Scientist: This site mixes exposed hydrophobic side chains with charges and amides, spread over helix, strand and loop. How does an antibody cover the greasy parts while giving the polar groups partners in place of water? The target is a DUF2642 domain-containing protein from the Cyanobacteriota/Melainabacteria group.

Target: MSNVSKERLFLRQWVGERVLVVTVEHGNYSGILTNIVFDQGNRLIYIMLDDKQCLNFDQIIEITLSK

Starting antibody Fv: VH: QVQLVQSGAEVKKPGASVKVSCKASGYTFTDYLMHWVRQAPGQGLEWMGNIDIEIDHEKYNEKFKGKATMTSDTSASTAYMELSSLRSDDTAVYYCARSSELIGLSFAYWGQGTTVTVSS VL: DIVMTQSPSTLSASVGDRVTITCKASQSIFRFLAWYQQKPGKAPKLLISDASSLESGVPSRFSGSGSGTEFTLTISSLQPDDFATYFCQQDYKSPLTFGQGTKLEIK

The two are predicted to dock like this:
Amino acid sequence: MSNVSKERLFLRQWVGERVLVVTVEHGNYSGILTNIVFDQGNRLIYIMLDDKQCLNFDQIIEITLSK
Amino acid sequence: QVQLVQSGAEVKKPGASVKVSCKASGYTFTDYLMHWVRQAPGQGLEWMGNIDIEIDHEKYNEKFKGKATMTSDTSASTAYMELSSLRSDDTAVYYCARSSELIGLSFAYWGQGTTVTVSS
Amino acid sequence: DIVMTQSPSTLSASVGDRVTITCKASQSIFRFLAWYQQKPGKAPKLLISDASSLESGVPSRFSGSGSGTEFTLTISSLQPDDFATYFCQQDYKSPLTFGQGTKLEIK
């Protein structure tokens, strides 16, 4: 699977796009990437799908663009 | 070194179209986003959109959807932006720009600009 | 869309002066802010990324600070080469947006 750091760099480009997110322990989520939240050092903390579903970044294995 | 060389100035009539080119050299063309930025005379900068060349995925500023079409030719290491149905308020300098980082959104490298003048 | 508002719009200063330009974002952009310098007839030149990271080859008299919604560009001792227009840009998310610019003029 792709390096999580590379996929994080793509995320700001993908705001407003539909994504598929795979998480640890077999989690699968789909929705519009609406927010990316960072700490004071610009470390990614979590993302939001559909302006409501929060996913902690350290639980995310893969994010891909979908239709 | 990284270089972006744009096509020359264009003078167009209202209703015409124009295609601006941006030839890249000094790096692996497909590894970076290519952005387009416009600047109307005496005005500030406006981001128009970008293309992820490797996956052929474009993002447009909503203001320019239907006006601008961004494409690339990887064999020529050249990005293009076509403007359709030109109006006088499309008169501007158009820049291509590349980030310093892979998939970056701030612009370390800029083309020299292409002046497009739309007048009757 | 994230609105970037610069102040002042025009700044008159003398060589040797310390100048500060401010940029305000309409919502938090964390530290995803860049500063550019532009001279007439030329493309913009990136000075600072990530609010405070000085780009290679940019003189150390330039510095940036801020996070969240309020940011500053400071030139500690103005040189003749520094008379130009300055733009901030948020690079947090699309559409990427610029401030309206600050024209720094010789007094």

Colleague: We can compare a series of mutants, each against the best design so far, the parent. All structures and effects here are computed predictions, with no binding measured. HC and LC mark the antibody's heavy and light chains, each numbered sequentially, and residues without a chain label belong to the target.

Scientist: The first mutant combines HC I55V, HC I103V and LC F32E. HC I55 grazes L65, HC I103 rests on F10, and LC F32 lies against R12, F38 and N42. What happens?

Colleague: It is expected to be a much weaker binder, and no reliable pose emerges. Putting a charge beside F38 may be costly, but the swaps cannot be judged separately.

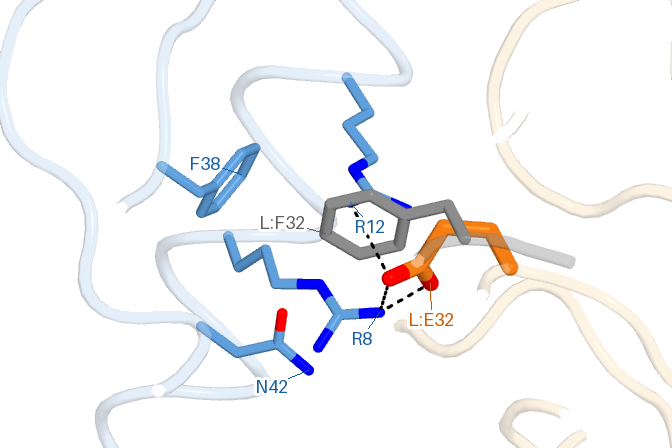
LC F32E near R8, R12, F38 and N42, with the old side chain gray, the new one orange and target residues blue. Each close-up shows one of several predicted models, with close polar atoms joined by dashes; only those that persist from model to model count as bonds in the text.

Scientist: What about LC D50S, in CDR-L2, where the aspartate just brushes N42?

Colleague: Affinity is expected to stay about level, so the parent stays. Serine makes no lasting contact, while HC K59 gains a hydrogen bond to the Q13 backbone. The aspartate probably contributes little.

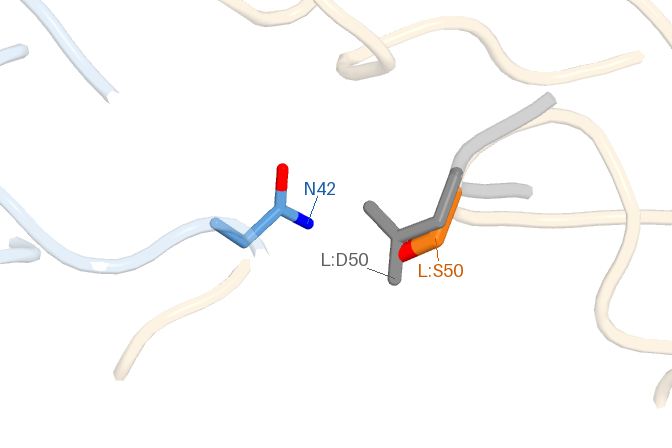
LC D50S beside target N42.

Scientist: LC D91, in CDR-L3, hydrogen-bonds to R12 through its backbone. How does LC D91Y fare?

Colleague: That swap is expected to reduce affinity sharply. The antibody cannot be placed with confidence, so contacts offer no explanation. Perhaps a small acid suits the space near the arginine better than a bulky ring.

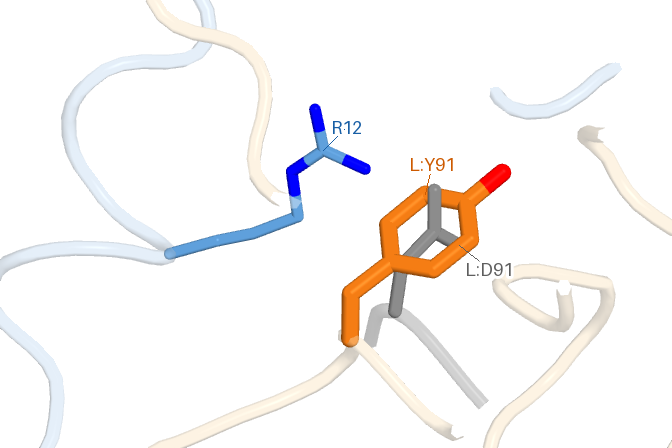
LC D91Y with target R12.

Scientist: In the same loop, LC S94 has only a glancing contact with V15. What does LC S94P do?

Colleague: It is expected to enhance affinity, and this mutant becomes the parent. Proline settles against Q13, and its ring may also hold the loop in a suitable shape.

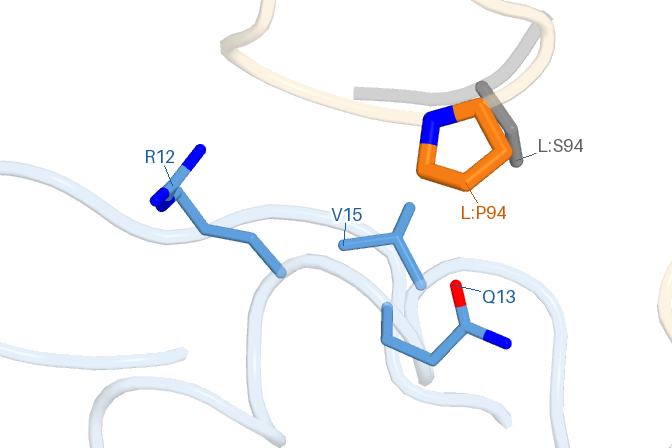
LC S94P near target R12, Q13 and V15.

Scientist: Next come HC I103S, LC R31H and LC F32T together. The isoleucine sits on F10, the arginine skims Q40 and N42, and the phenylalanine meets R12, F38 and N42.

Colleague: The mutant is expected to be a stronger binder, and all three swaps carry forward. LC H31 lies against F38 and N42 and hydrogen-bonds to N42. LC T32 only grazes R12 and F38, HC S103 brushes L9, F10 and R12, and HC L33 now reaches F10. Other residues seem to take over the aromatic contacts, though no single swap can claim the credit.

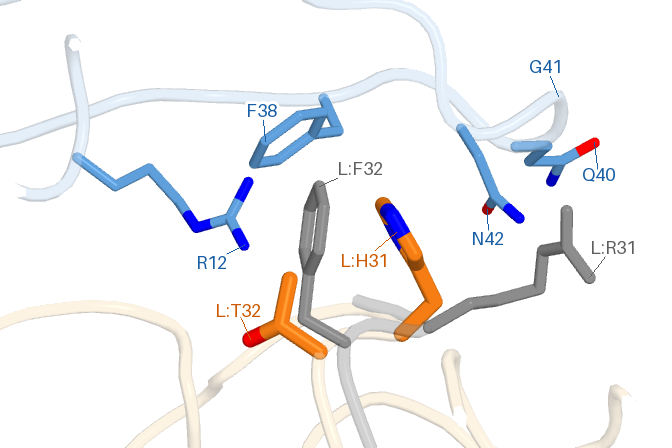
LC F32T and LC R31H with target R12, F38, Q40, G41 and N42.

Scientist: LC Y92 covers I36 and F38, hydrogen-bonds to the I36 backbone, and bonds to R12 through its own backbone. What about LC Y92W?

Colleague: A far weaker binder is expected. Tryptophan keeps the R12 bond and touches R12 and F38, but loses I36. The pose shifts, separating HC L105 from R12, LC F30 from V37, and undoing the packing of LC H31 against N42. The larger ring probably cannot reproduce tyrosine's fit against the strand.

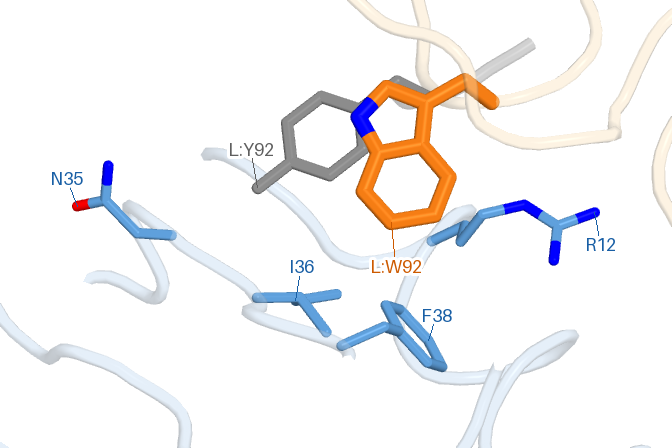
LC Y92W among target R12, N35, I36 and F38.

Scientist: Consider HC H57A, HC L105G and LC K93Q. The histidine contacts E17 and L65, the leucine R12, and the lysine V15.

Colleague: Together they are expected to reduce affinity greatly. Alanine and glycine hold no steady contact, and glutamine hardly reaches R12. Losing packing in three loops at once is the likely cause, with each share unknown.

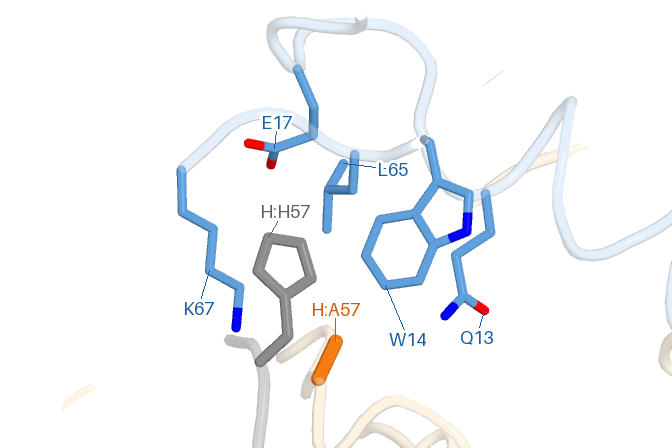
HC H57A with target Q13, W14, E17, L65 and K67.

Scientist: HC S103, in CDR-H3, lightly touches L9, F10 and R12. How does HC S103E compare?

Colleague: No real change in affinity is expected, and serine stays. The glutamate's backbone bonds to R12, HC D52 meets F10, and HC H57 hydrogen-bonds to E17. These added contacts bring no evident net benefit.

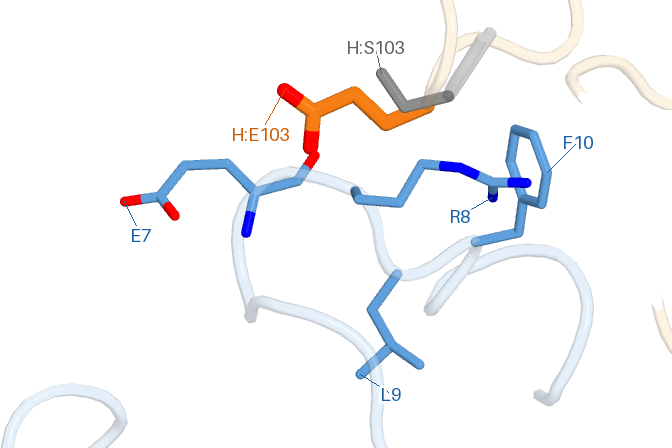
HC S103E near target E7, R8, L9 and F10.

Scientist: And HC S103G, removing that lightly touching side chain altogether?

Colleague: This is expected to enhance affinity, giving the new parent. Glycine just grazes L9 and F10, and LC Y92 loses its backbone bond to R12, so contacts don't explain the gain. Glycine may let the loop bend more comfortably.

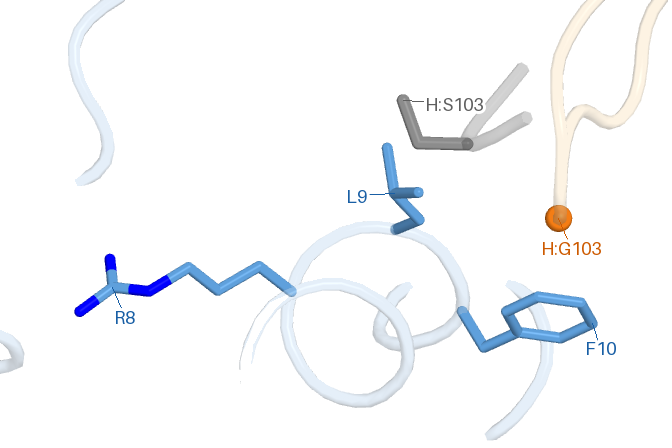
HC S103G near target R8, L9 and F10.

Scientist: In CDR-H2, HC H57 lies against E17 and L65. What follows from HC H57F?

Colleague: The mutant is expected to bind about as well as the parent, which is retained. Phenylalanine keeps E17 but not L65, and HC K59 adds a bond to the Q13 backbone. Either flat ring seems adequate.

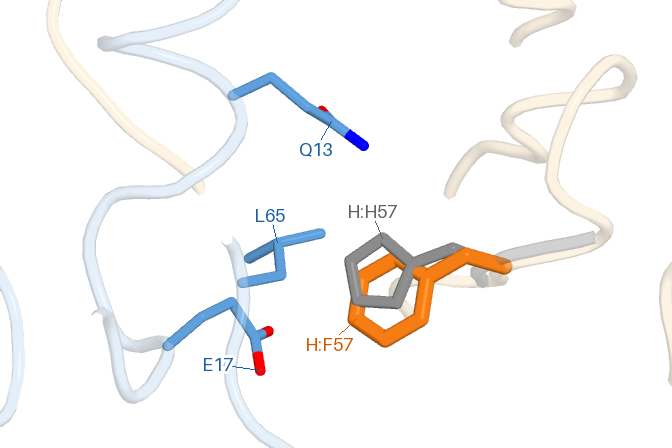
HC H57F with target Q13, E17 and L65.

Scientist: HC G103 scarcely reaches L9 and F10. What does HC G103M give?

Colleague: It is expected to be a weaker binder. Methionine presses against K6, L9 and F10, but HC L33 loses F10. The long side chain may displace a more useful contact, besides costing glycine's flexibility.

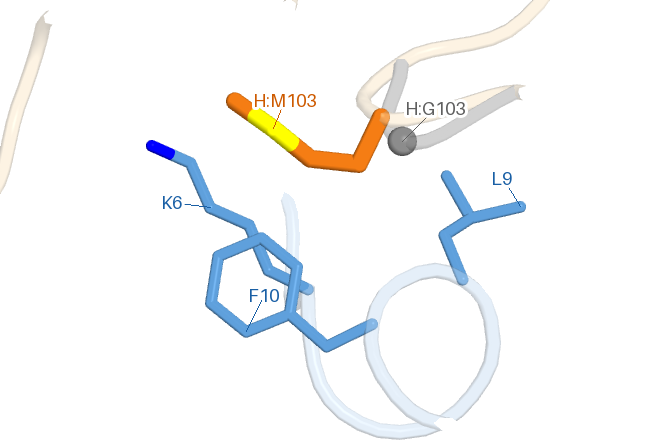
HC G103M with target K6, L9 and F10.

Scientist: HC K59, in CDR-H2, lies along Q13, hydrogen-bonds to the V15 backbone and forms a salt bridge with E17. What about HC K59T?

Colleague: Expect a large drop in affinity. Threonine hydrogen-bonds to Q13, but the V15 and E17 links go, as does HC H57's packing against E17. Lysine's reach and positive charge probably both matter.

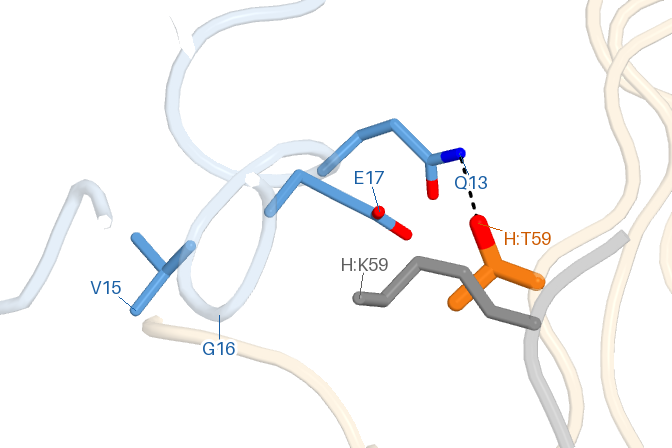
HC K59T beside target Q13, V15, G16 and E17.

Scientist: In CDR-H3, HC L102 rests on L9. How does HC L102M do?

Colleague: Predicted affinity is essentially unchanged, so leucine stays. Methionine touches both L9 and F10, and either hydrophobic side chain appears to serve on this face of the helix.

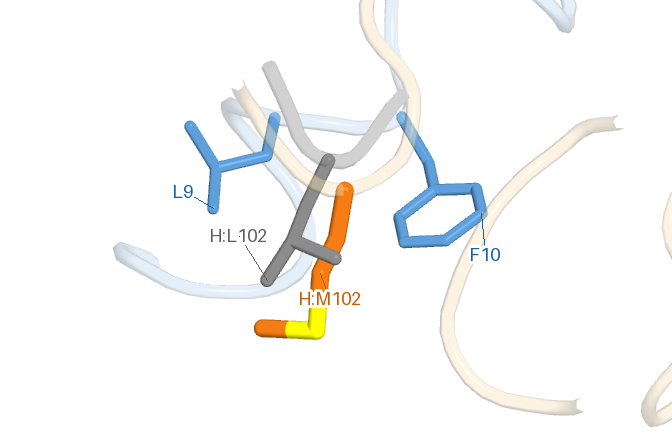
HC L102M with target L9 and F10.

Scientist: HC L33, in CDR-H1, sits against F10 and Q13. What is the effect of HC L33G?

Colleague: The swap is expected to reduce affinity substantially. Glycine makes no stable contact, and HC K59 also stops packing against Q13. The leucine likely both covers the helix and supports neighbouring contacts.

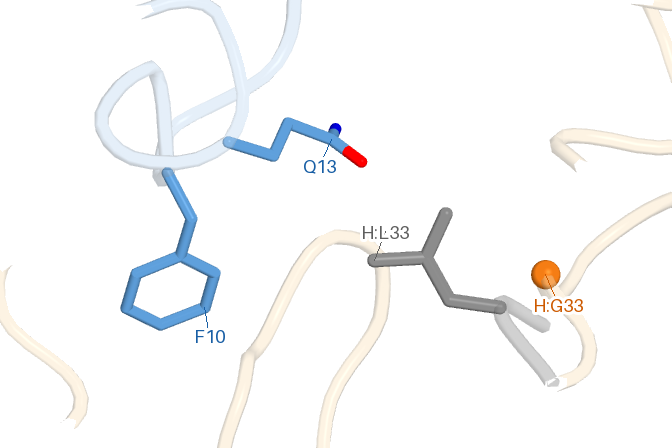
HC L33G with target F10 and Q13.

Scientist: Back at HC G103, with its faint touch on L9 and F10, what about HC G103I, the starting residue?

Colleague: A weaker binder is expected. Isoleucine makes a backbone hydrogen bond to R12 without recovering its earlier packing on F10. Glycine also outranks serine and methionine, and glutamate only matches serine, which suggests this position favors backbone freedom or minimal bulk.

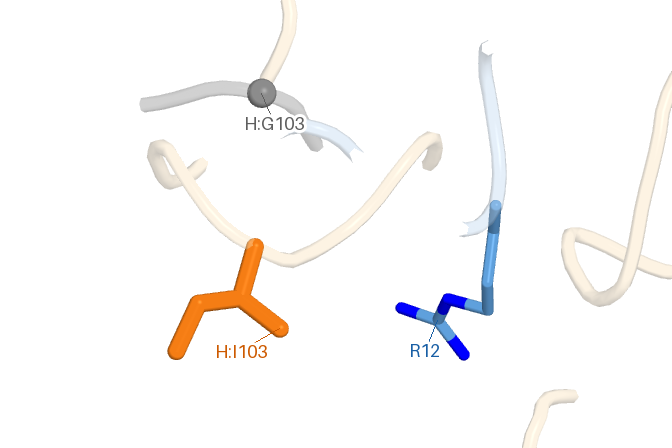
HC G103I near target R12, with the old binder laid onto the new pose.

Scientist: Now take HC H57A, HC L105N and LC Y92F. The histidine meets E17 and L65, and the leucine R12 and Q13. The tyrosine covers I36 and F38 and bonds to the I36 backbone.

Colleague: This mutant is expected to be a much weaker binder, with no trustworthy pose. Phenylalanine lacks tyrosine's hydroxyl, alanine lacks the ring, and asparagine replaces a greasy surface with a polar one. Any of these could contribute.

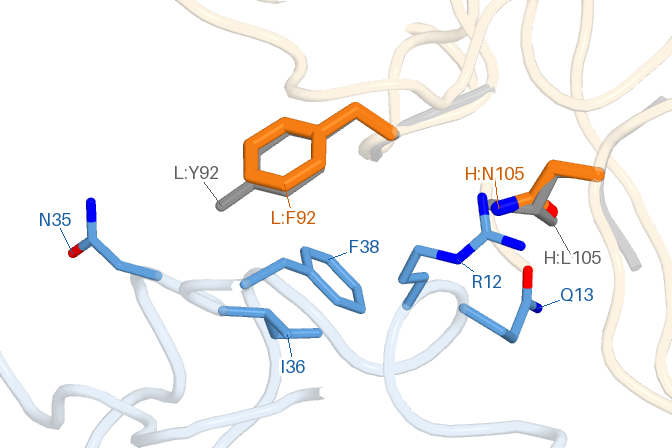
LC Y92F and HC L105N near target R12, Q13, N35, I36 and F38, with the mutant laid onto the parent's pose.

Scientist: What of HC D52Q, LC F30L and LC T32F? The aspartate grazes F10, the phenylalanine spans V37 and F38, and the threonine leans on R12.

Colleague: The combination is expected to reduce affinity. HC Q52 contacts F10 and hydrogen-bonds to W14, LC F32 meets R12 and F38, and LC L30 keeps only F38. Meanwhile LC H31 loses F38, LC Y92 loses its packing on I36, and the parent's salt bridge from LC D91 to R12 breaks. Those losses plausibly outweigh the gains.

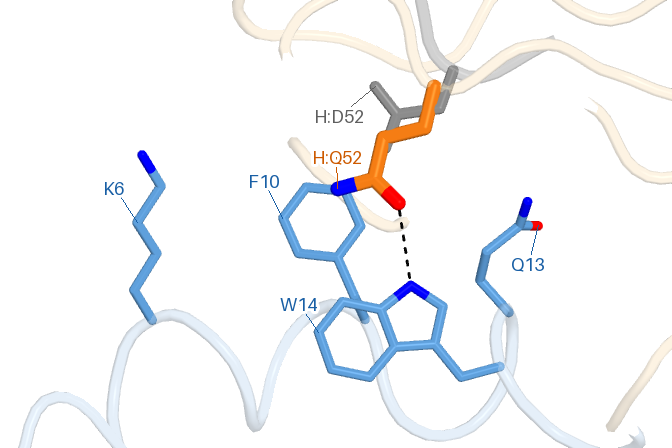
HC D52Q with target K6, F10, Q13 and W14.

Scientist: LC P95, in CDR-L3, has no consistent contact with the target. What does LC P95G do?

Colleague: Affinity is expected to be much the same, and the parent stands. Glycine stays clear of the target too, so this proline's rigidity seems dispensable.

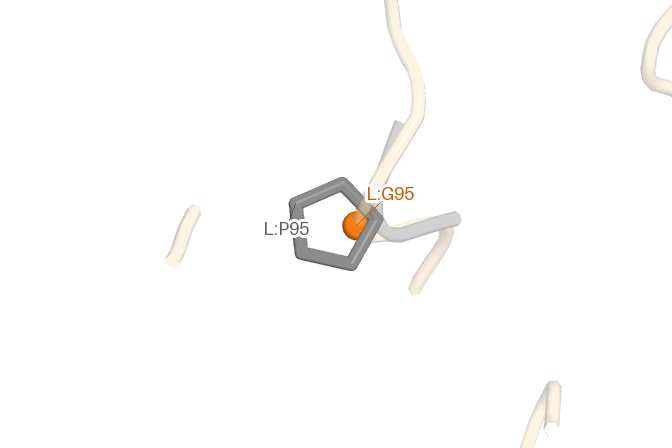
LC P95G, with no target residue close enough to draw.

Scientist: Which design comes out best overall?

Colleague: The one carrying HC I103G, LC R31H, LC F32T and LC S94P. It is expected to be a much stronger binder than the start, and its interface is confidently predicted.

Final Fv: VH: QVQLVQSGAEVKKPGASVKVSCKASGYTFTDYLMHWVRQAPGQGLEWMGNIDIEIDHEKYNEKFKGKATMTSDTSASTAYMELSSLRSDDTAVYYCARSSELGGLSFAYWGQGTTVTVSS VL: DIVMTQSPSTLSASVGDRVTITCKASQSIFHTLAWYQQKPGKAPKLLISDASSLESGVPSRFSGSGSGTEFTLTISSLQPDDFATYFCQQDYKPPLTFGQGTKLEIK

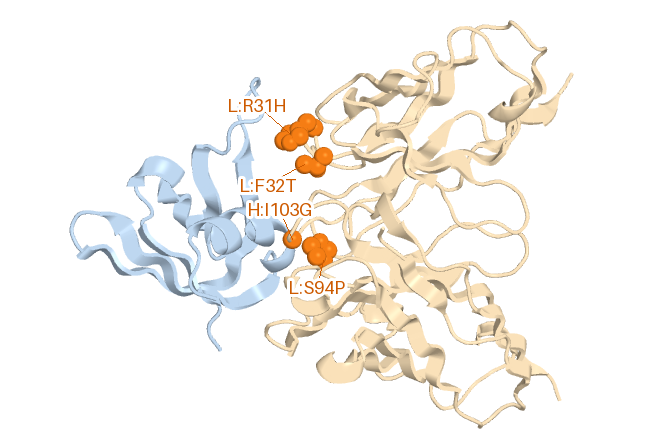
The whole final complex, with the target pale blue, the binder pale orange and side chains that differ from the start as orange spheres.

Scientist: So what does this target want from a binder?

Colleague: The predictions favor a hydrophobic side chain at HC 33 over F10 and Q13, and a long, positive one at HC 59 reaching V15 and E17. They favor aspartate at LC 91 beside R12, and tyrosine at LC 92 to cover F38 and bond to the I36 backbone. Proline suits LC 94, and glycine suits HC 103. Evidence from combined swaps, which is less certain, supports leucine at HC 105 against R12 and Q13, with LC F30, LC H31 and LC T32 along V37, F38, N42 and R12.

There is latitude at LC 50 and LC 95, while HC 57 accepts histidine or phenylalanine and HC 102 leucine or methionine. The predictions argue against stripping HC L33, shortening HC K59, enlarging LC D91 or LC Y92, and filling HC 103 with a large hydrophobic side chain, even one that adds contacts of its own.